Substitutions in a nanobody designed against a phosphopantetheinyl transferase

The target is a 4'-phosphopantetheinyl transferase superfamily protein from Cyclobacteriaceae, possibly a single domain of it. The site is mostly helical, with adjoining loops, and mixes charged and hydrophobic side chains. The binder is a 117-residue nanobody.

Target sequence: MKSFIGTDIESIERFQRLWTKKPHLLEKLFFSSELEKAKSSNHSAKHLTGLWCAKEAVLKAFAPVLELEVTLIEITKNPKGYPEAIIHHSEISSINYHLSISISHTGEMATATALVQILR

Starting nanobody: QVQLVESGGGLVQAGGSLRLSCAASGINILYYDLAWYRQDPGKQRALVARIDRFEDTTYDDSVKGRFTISRDNAKNTVHLQMNSLKPEDTAVYYCNADREFRKLNYWGQGTQVTVSS

The predicted pose of the binder on its target:
Amino acid sequence: MKSFIGTDIESIERFQRLWTKKPHLLEKLFFSSELEKAKSSNHSAKHLTGLWCAKEAVLKAFAPVLELEVTLIEITKNPKGYPEAIIHHSEISSINYHLSISISHTGEMATATALVQILR
Amino acid sequence: QVQLVESGGGLVQAGGSLRLSCAASGINILYYDLAWYRQDPGKQRALVARIDRFEDTTYDDSVKGRFTISRDNAKNTVHLQMNSLKPEDTAVYYCNADREFRKLNYWGQGTQVTVSS
Repeated sequence: MKSFIGTDIESIERFQRLWTKKPHLLEKLFFSSELEKAKSSNHSAKHLTGLWCAKEAVLKAFAPVLELEVTLIEITKNPKGYPEAIIHHSEISSINYHLSISISHTGEMATATALVQILR
Repeated sequence: QVQLVESGGGLVQAGGSLRLSCAASGINILYYDLAWYRQDPGKQRALVARIDRFEDTTYDDSVKGRFTISRDNAKNTVHLQMNSLKPEDTAVYYCNADREFRKLNYWGQGTQVTVSS
């Protein structure tokens, strides 16, 4: 059994500019479900920055096992409100894993950590 | 498999303009930071302009206000619009694509820009 970790940190101000000035780029990088949740949140750019960090963290944690890109990683919530991910890769079902994600913010930055545990 | 192919270089008189283009194949530039570098004889390549995945740009001070980097993710291309060219801009210009986490760093073959007085 092996465990792999990924982390990412990003400026909320950068995503505020993207939200305001470059919505078409965001549509290429995020799932519509993710953008709708950010739009409905109290602070759209802050929420979206956290989702981005989560996507990057998941990508990095999976890198030893499966080559991914951010457009294959959809961040969701479980019923208790914690972040989870749907991995849109044809090989994902052949991998027995557990994925944990945590997202944190300050007023200026978002960060996320992902832990992938490869099970027997 | 991964190729970056520059075009648009050449000879131009001082004060003129050129538009450099770089066509990528074998990668999707959506995920990459892109840049143009220049190389003078006997020196290391130096950054001229950079545009990251979020379209934020950085320019060397000597070209700021004269050069504009842009990317077209749909066409998988990056461009450098070079205005108000000076003889000092004469160099070989290289296209670069970088995905730092994966240590993937690709270079084109270069295109000569020559600015005559």

Numbering is sequential along each chain rather than by an antibody scheme. All structures and binding outcomes here are computed, and none is measured in the lab. Each candidate carries substitutions in the nanobody's binding loops (CDRs) and is built on, and compared with, the working design, the best so far.

1. The first candidate carries p.Tyr31Arg in CDR1, where the tyrosine lies against target Glu69, Val70 and Thr71 and hydrogen-bonds to Thr71. Predicted engagement of the target wanes sharply, and the starting design stays. No reliable pose emerges. Despite the nearby acid, a flexible cation may be a poor replacement for a polar ring.

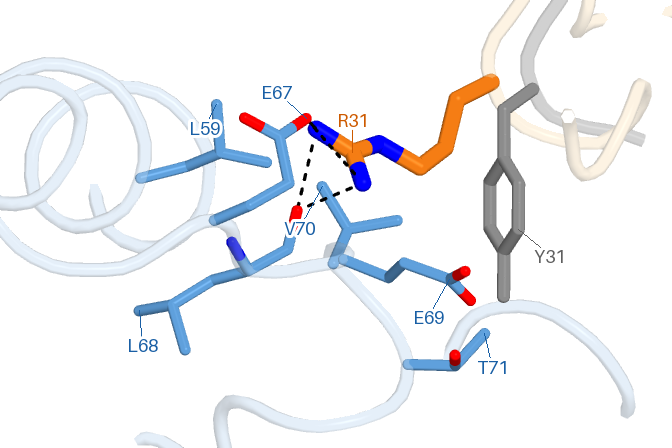
Close-up of p.Tyr31Arg near target Glu69, Val70 and Thr71, with the old side chain gray, the new one orange and target residues blue. Here and below, any dashes link polar atoms that lie close in one sampled model; the text counts only contacts that most of the models share.

2. This candidate combines p.Tyr31His, p.Tyr32Phe, p.Asp56Glu and p.Glu100Lys. Tyr31 meets target Glu69 through Thr71, and Asp56 in CDR2 pairs with target Arg14 and Arg17; Tyr32 and Glu100 have no lasting contact. We'd expect stronger binding, and all four carry forward. His31 gives up Val70 but keeps the hydrogen bond, and binder Glu56 keeps the salt bridges. Binder Arg53 and Phe54 now reach target Trp52 and Leu29, respectively. The fit may be closer, but no single substitution can take the credit.

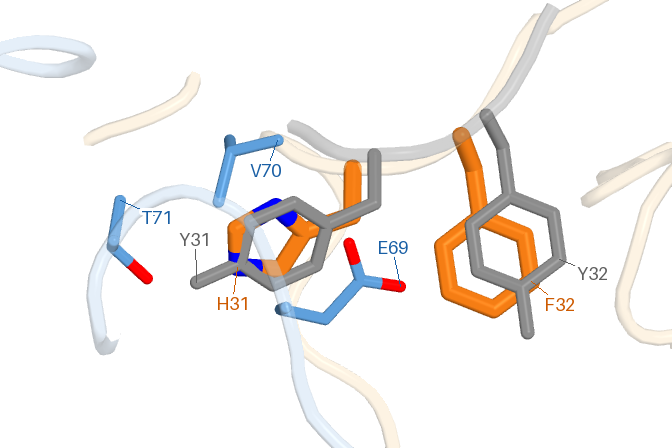
Close-up of p.Tyr31His and p.Tyr32Phe with target Glu69, Val70 and Thr71.

3. In CDR3, p.Arg102Tyr replaces an arginine that forms salt bridges with target Glu67 and Glu69. The prediction is that it strengthens binding, and it joins the working design. Tyr102 rests against target Leu59 and Glu67 and hydrogen-bonds to the Leu68 backbone. Ring packing with a backbone bond may be worth more here than charge pairs that compete with water.

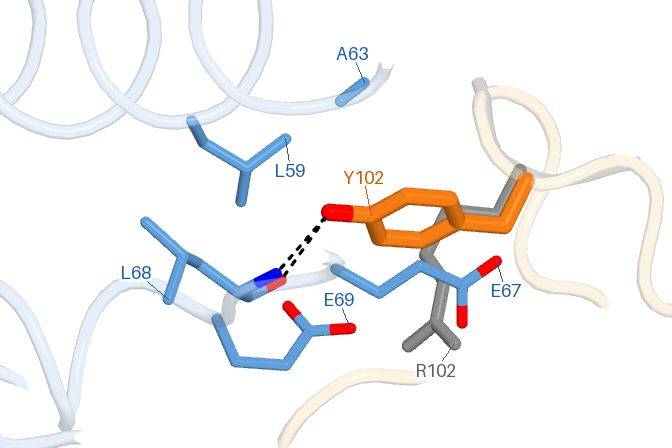
Close-up of p.Arg102Tyr with target Leu59, Glu67, Leu68 and Glu69.

4. Next come p.Arg53Lys, p.Phe54Leu, p.Arg99Tyr and p.Phe101Leu. Arg53 meets target Trp52 and Glu56; Phe54 sits among target Arg14, Phe15, Leu18, Leu29 and Trp52; Arg99 pairs with target Glu69; and Phe101 covers target Leu59, Lys60 and Ala63. Modelled engagement falls steeply. Lys53 and Leu101 keep their partners and Tyr102 gains target Ala63, but Leu54 loses Leu29, and Tyr99 only grazes the target. The missing salt bridge and smaller hydrophobic side chains may all contribute.

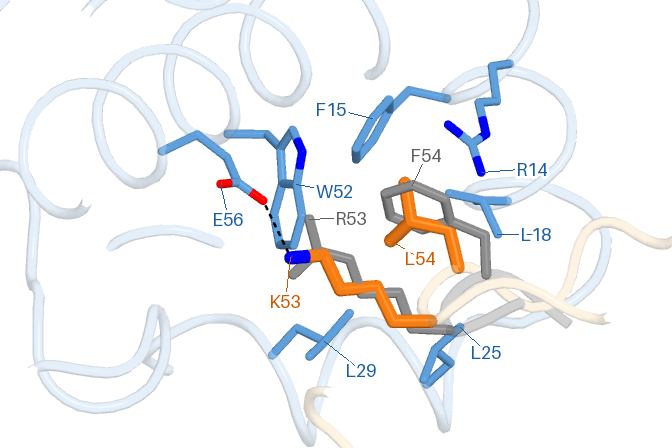
Close-up of p.Phe54Leu and p.Arg53Lys with target Phe15, Leu18, Trp52 and Glu56.

5. Here p.His31Arg, p.Phe54Gly, p.Arg99Glu and p.Phe101Leu alter the residues facing target Thr71, Phe15, Glu69 and Leu59, respectively. We'd expect far weaker binding than the working design's. The nanobody has no dependable placement. Arg31 is already unfavorable alone, and glycine presumably leaves the hydrophobic patch uncovered.

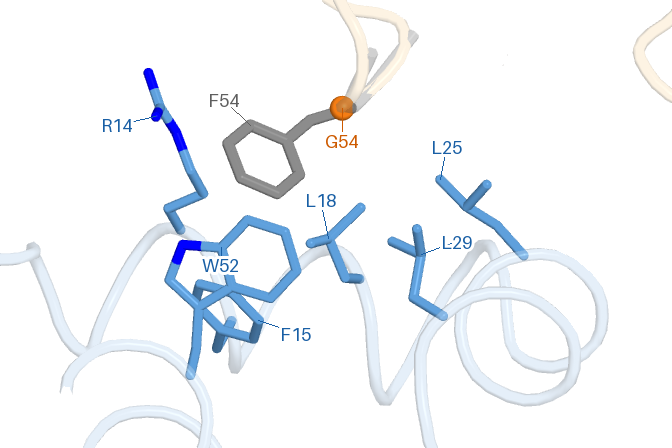
Close-up of p.Phe54Gly, laid onto the earlier pose, with target Phe15, Leu18 and Trp52.

6. This candidate carries p.Leu30Phe, p.Asp52Asn, p.Phe54Tyr and p.Arg99Ala. Leu30 in CDR1 leans on target Lys28 and Leu29, Asp52 in CDR2 now only brushes target Arg14, Phe54 occupies the hydrophobic patch, and Arg99 pairs with target Glu69. The forecast is that the set greatly weakens binding. Without a trustworthy pose, crowding and a lost charge pair are only possible causes.

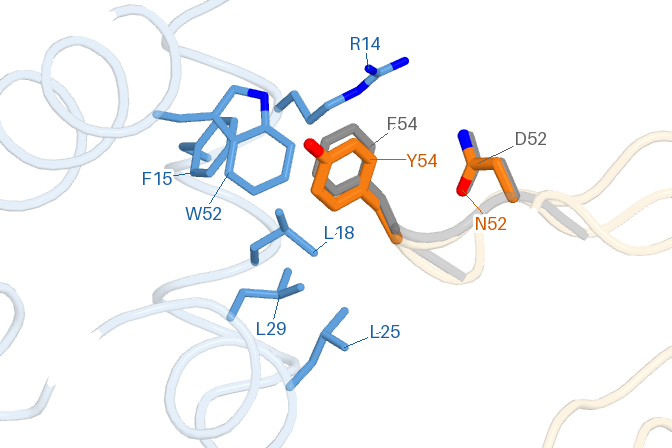
Close-up of p.Phe54Tyr and p.Asp52Asn, laid onto the earlier pose, with target Arg14, Phe15 and Trp52.

7. The substitution p.Leu30Tyr enlarges the side chain touching target Lys28 and Leu29. Computed engagement drops markedly. Tyr30 lies against target Leu29 and Val70 instead. Binder Asn28 and the Glu55 backbone gain hydrogen bonds, but His31, Arg53 and Glu55 lose packing on target Thr71, Trp52 and Lys22, respectively. The bulky ring seems to push the nanobody out of register.

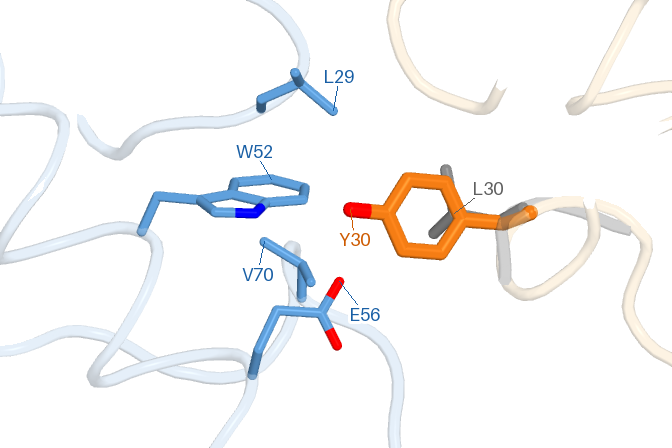
Close-up of p.Leu30Tyr, with the old binder laid onto the new pose, near target Leu29 and Val70.

8. On its own, p.Asp52Asn neutralizes an acid that makes only glancing contact with target Arg14. We'd expect stronger binding, and this becomes the working design. Asn52 touches Arg14 just as lightly, and Phe54 loses target Leu29, so the contacts do not explain the gain. Perhaps an amide is easier to shield from water than a poorly paired charge.

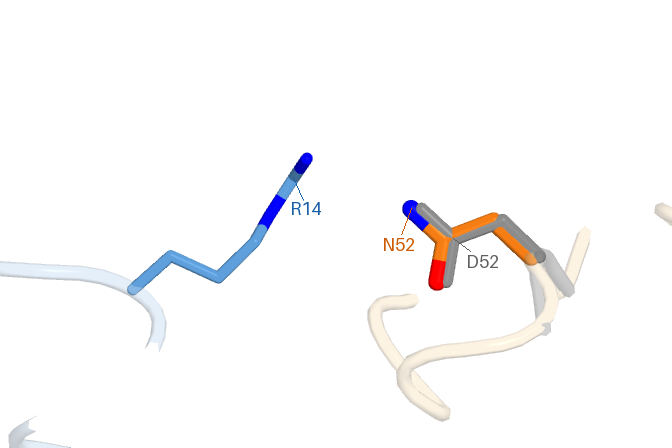
Close-up of p.Asp52Asn with target Arg14.

9. With p.Phe54Trp, a larger ring replaces the one nestled among target Arg14, Phe15, Leu18 and Trp52. The prediction is that it weakens binding. Tryptophan has the same partners, so contacts offer no explanation; its shape may simply fit less comfortably.

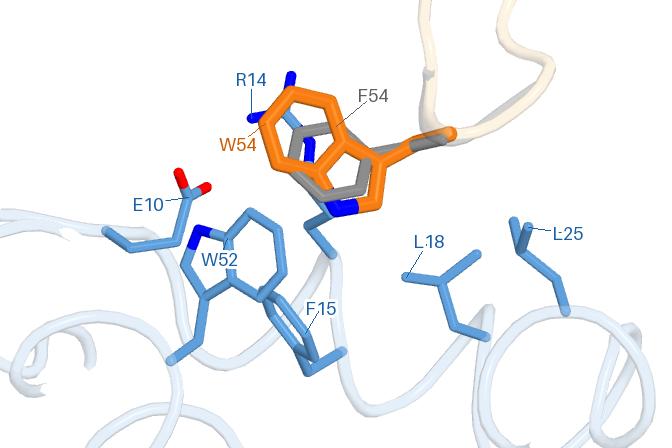
Close-up of p.Phe54Trp with target Arg14, Phe15, Leu18 and Trp52.

10. This candidate combines p.Leu30Phe, p.Asn52Asp, p.Glu55Gln and p.Phe101Trp. Leu30 touches target Lys28 and Leu29, Asn52 skims target Arg14, Glu55 packs against target Lys22 and Leu25 and pairs with the lysine, and Phe101 covers target Leu59, Lys60 and Ala63. Predicted engagement wanes severely, leaving no credible pose. Undoing candidate 8, enlarging side chains and removing a salt bridge could each play a part.

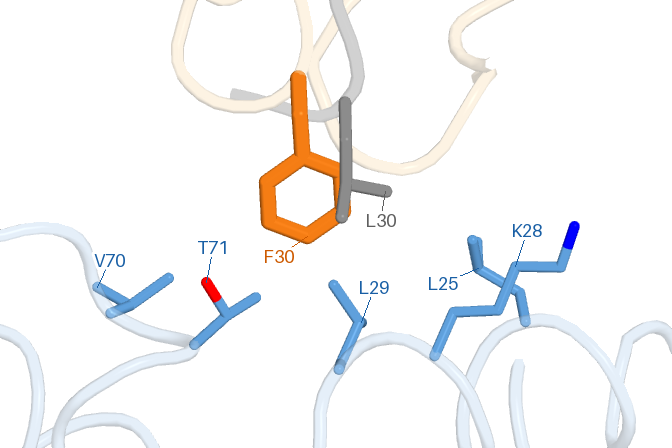
Close-up of p.Leu30Phe with target Lys28, Leu29 and Val70.

11. In CDR3, p.Arg99Glu reverses the charge that pairs with target Glu69. We'd expect binding to be weaker than the working design's. Glu99 holds no lasting contact, although His31 gains a hydrogen bond to Glu69. That apparently does not make up for the salt bridge.

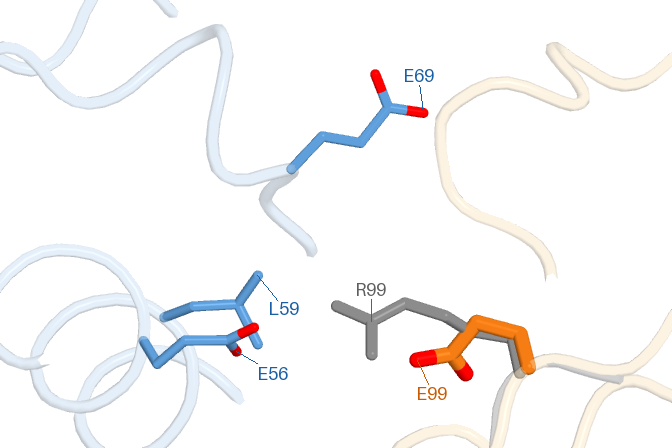
Close-up of p.Arg99Glu with target Glu56, Leu59 and Glu69.

12. The substitution p.Glu56Trp replaces the CDR2 acid bridging target Arg14 and Arg17. It is predicted to weaken binding drastically, and no convincing pose remains. Aspartate and glutamate both pair with these arginines, so a bulky neutral ring probably lacks the charge needed here.

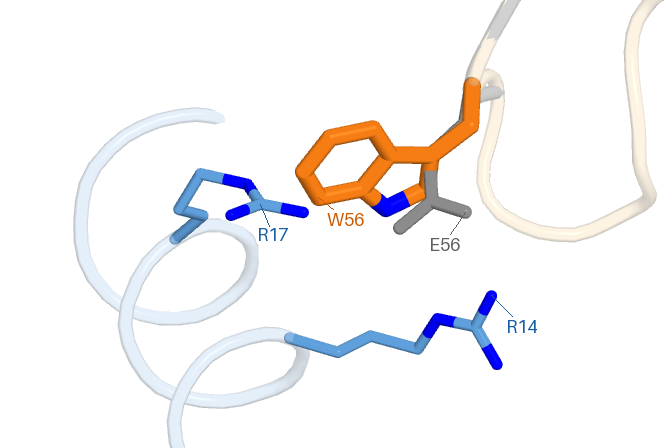
Close-up of p.Glu56Trp, laid onto the earlier pose, with target Arg14 and Arg17.

13. With p.Phe54Glu, an acid replaces the ring contacting target Arg14, Phe15, Leu18 and Trp52. Modelled engagement collapses, and the placement is uncertain. Even beside an arginine, burying a carboxylate among hydrophobic side chains is likely costly.

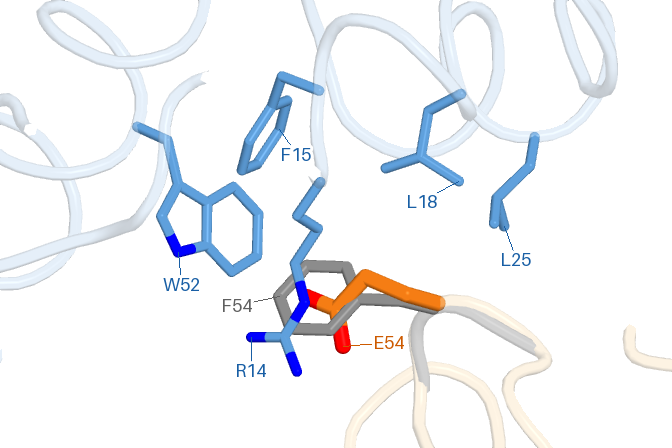
Close-up of p.Phe54Glu, laid onto the earlier pose, with target Arg14, Phe15, Leu18 and Trp52.

14. At the same patch, p.Phe54Leu swaps the ring for a branched hydrophobic side chain. We'd expect weaker binding. Leu54 keeps target Arg14, Leu18 and Trp52 but here loses Phe15. Since tryptophan also falls short, phenylalanine's size and shape seem to matter beyond hydrophobicity.

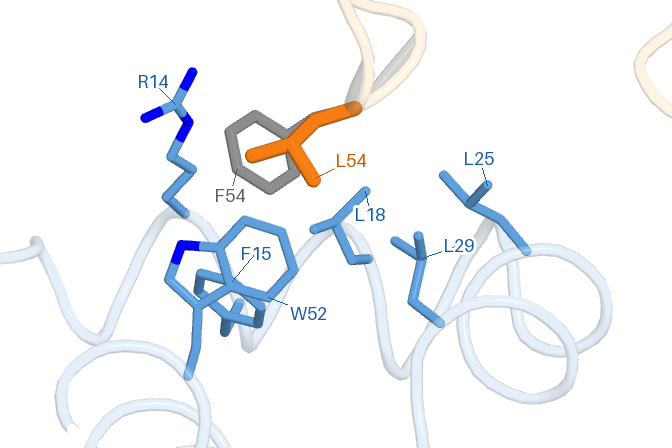
Close-up of p.Phe54Leu with target Arg14, Phe15, Leu18 and Trp52.

15. The substitution p.Tyr102Met removes the ring that touches target Leu59 and Glu67 and hydrogen-bonds to the Leu68 backbone. The forecast is that it weakens binding. Met102 retains only Glu67, plausibly because it offers neither a broad flat face nor a hydroxyl.

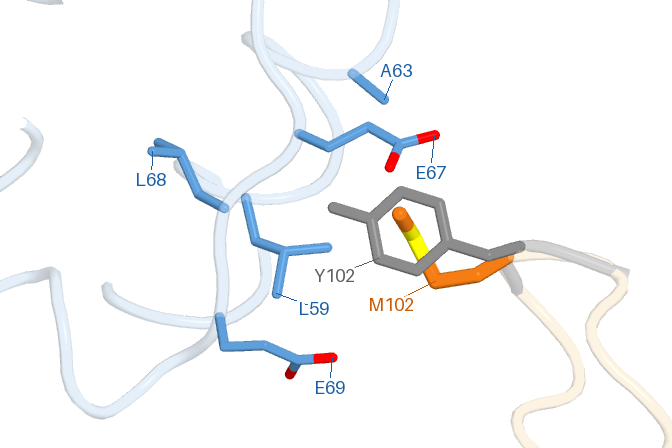
Close-up of p.Tyr102Met with target Leu59, Glu67 and Leu68.

16. With p.Arg99Asn, a short amide replaces the salt-bridge partner of target Glu69. Computed engagement declines. Asn99 makes no persistent contact, suggesting that polarity cannot stand in for arginine's reach and charge.

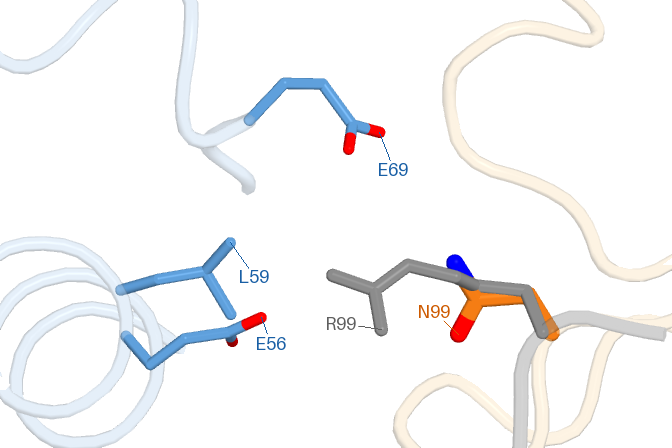
Close-up of p.Arg99Asn with target Glu56, Leu59 and Glu69.

17. This candidate carries p.Leu30Ile, p.Arg53Asn, p.Phe101Arg and p.Tyr102Phe. Leu30 touches target Lys28 and Leu29, Arg53 meets target Trp52 and Glu56, and both rings contact target Leu59, with Tyr102 also bonding to the Leu68 backbone. We'd expect much weaker binding. No pose is reliable, and the effects cannot be separated, but the set removes a salt-bridging cation and a hydroxyl and may put positive charge beside target Lys60.

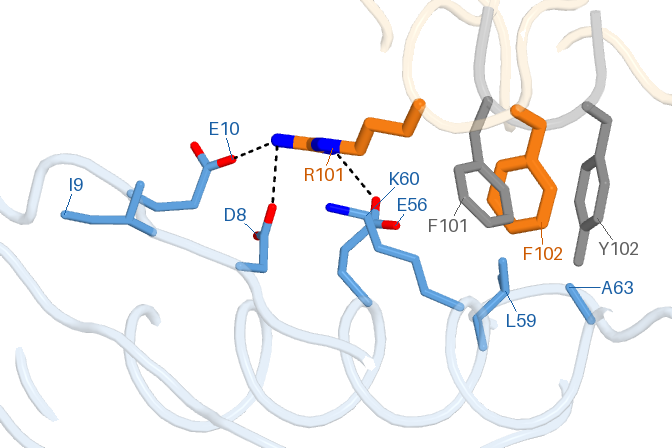
Close-up of p.Tyr102Phe and p.Phe101Arg with target Leu59, Lys60 and Ala63.

18. The substitution p.Arg99Thr shortens and neutralizes the side chain paired with target Glu69. The prediction is that it weakens binding. Like glutamate and asparagine, threonine finds no stable partner, which points to the lost salt bridge as the shared cause.

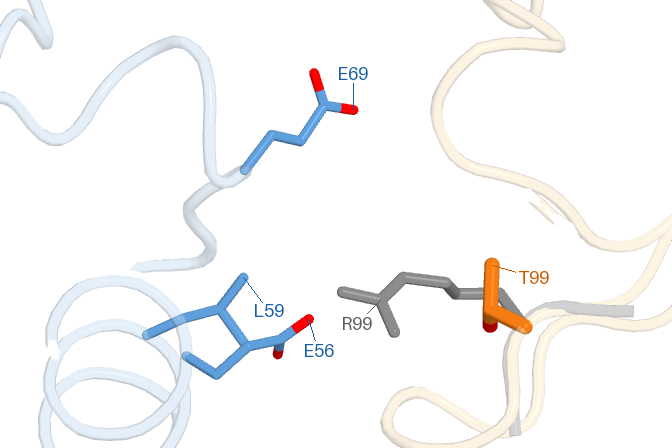
Close-up of p.Arg99Thr with target Glu56, Leu59 and Glu69.

The best design overall is candidate 8, carrying p.Tyr31His, p.Tyr32Phe, p.Asp52Asn, p.Asp56Glu, p.Glu100Lys and p.Arg102Tyr. Its interface is modelled with confidence, and its predicted binding is far stronger than the starting design's.

Final nanobody: QVQLVESGGGLVQAGGSLRLSCAASGINILHFDLAWYRQDPGKQRALVARINRFEETTYDDSVKGRFTISRDNAKNTVHLQMNSLKPEDTAVYYCNADRKFYKLNYWGQGTQVTVSS

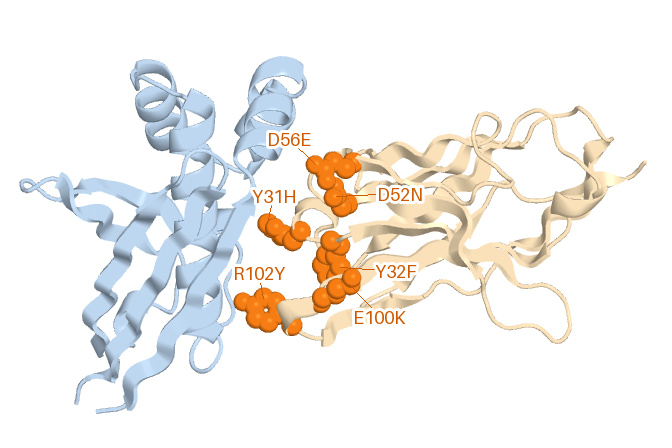
The whole final complex, with the target pale blue, the binder pale orange and side chains that differ from the start as orange spheres.

Against this target, the predictions favor well-fitted rings flanked by complementary charges. On the binder, they favor phenylalanine at 54 for the patch around target Phe15, Leu18 and Trp52, tyrosine at 102 for target Leu59 and the Leu68 backbone, an acid at 56 for target Arg14 and Arg17, and arginine at 99 for target Glu69. Position 30 suits leucine, 31 a polar ring that bonds to target Thr71, and 52 a neutral amide. Binder Arg53, Glu55 and Phe101 complete the interface at target Glu56, Lys22 and Leu59, respectively, though none is varied alone.

The predictions disfavor tyrosine at 30, arginine at 31, a larger, smaller or acidic residue at 54, tryptophan at 56, loss of the positive charge at 99, and methionine at 102.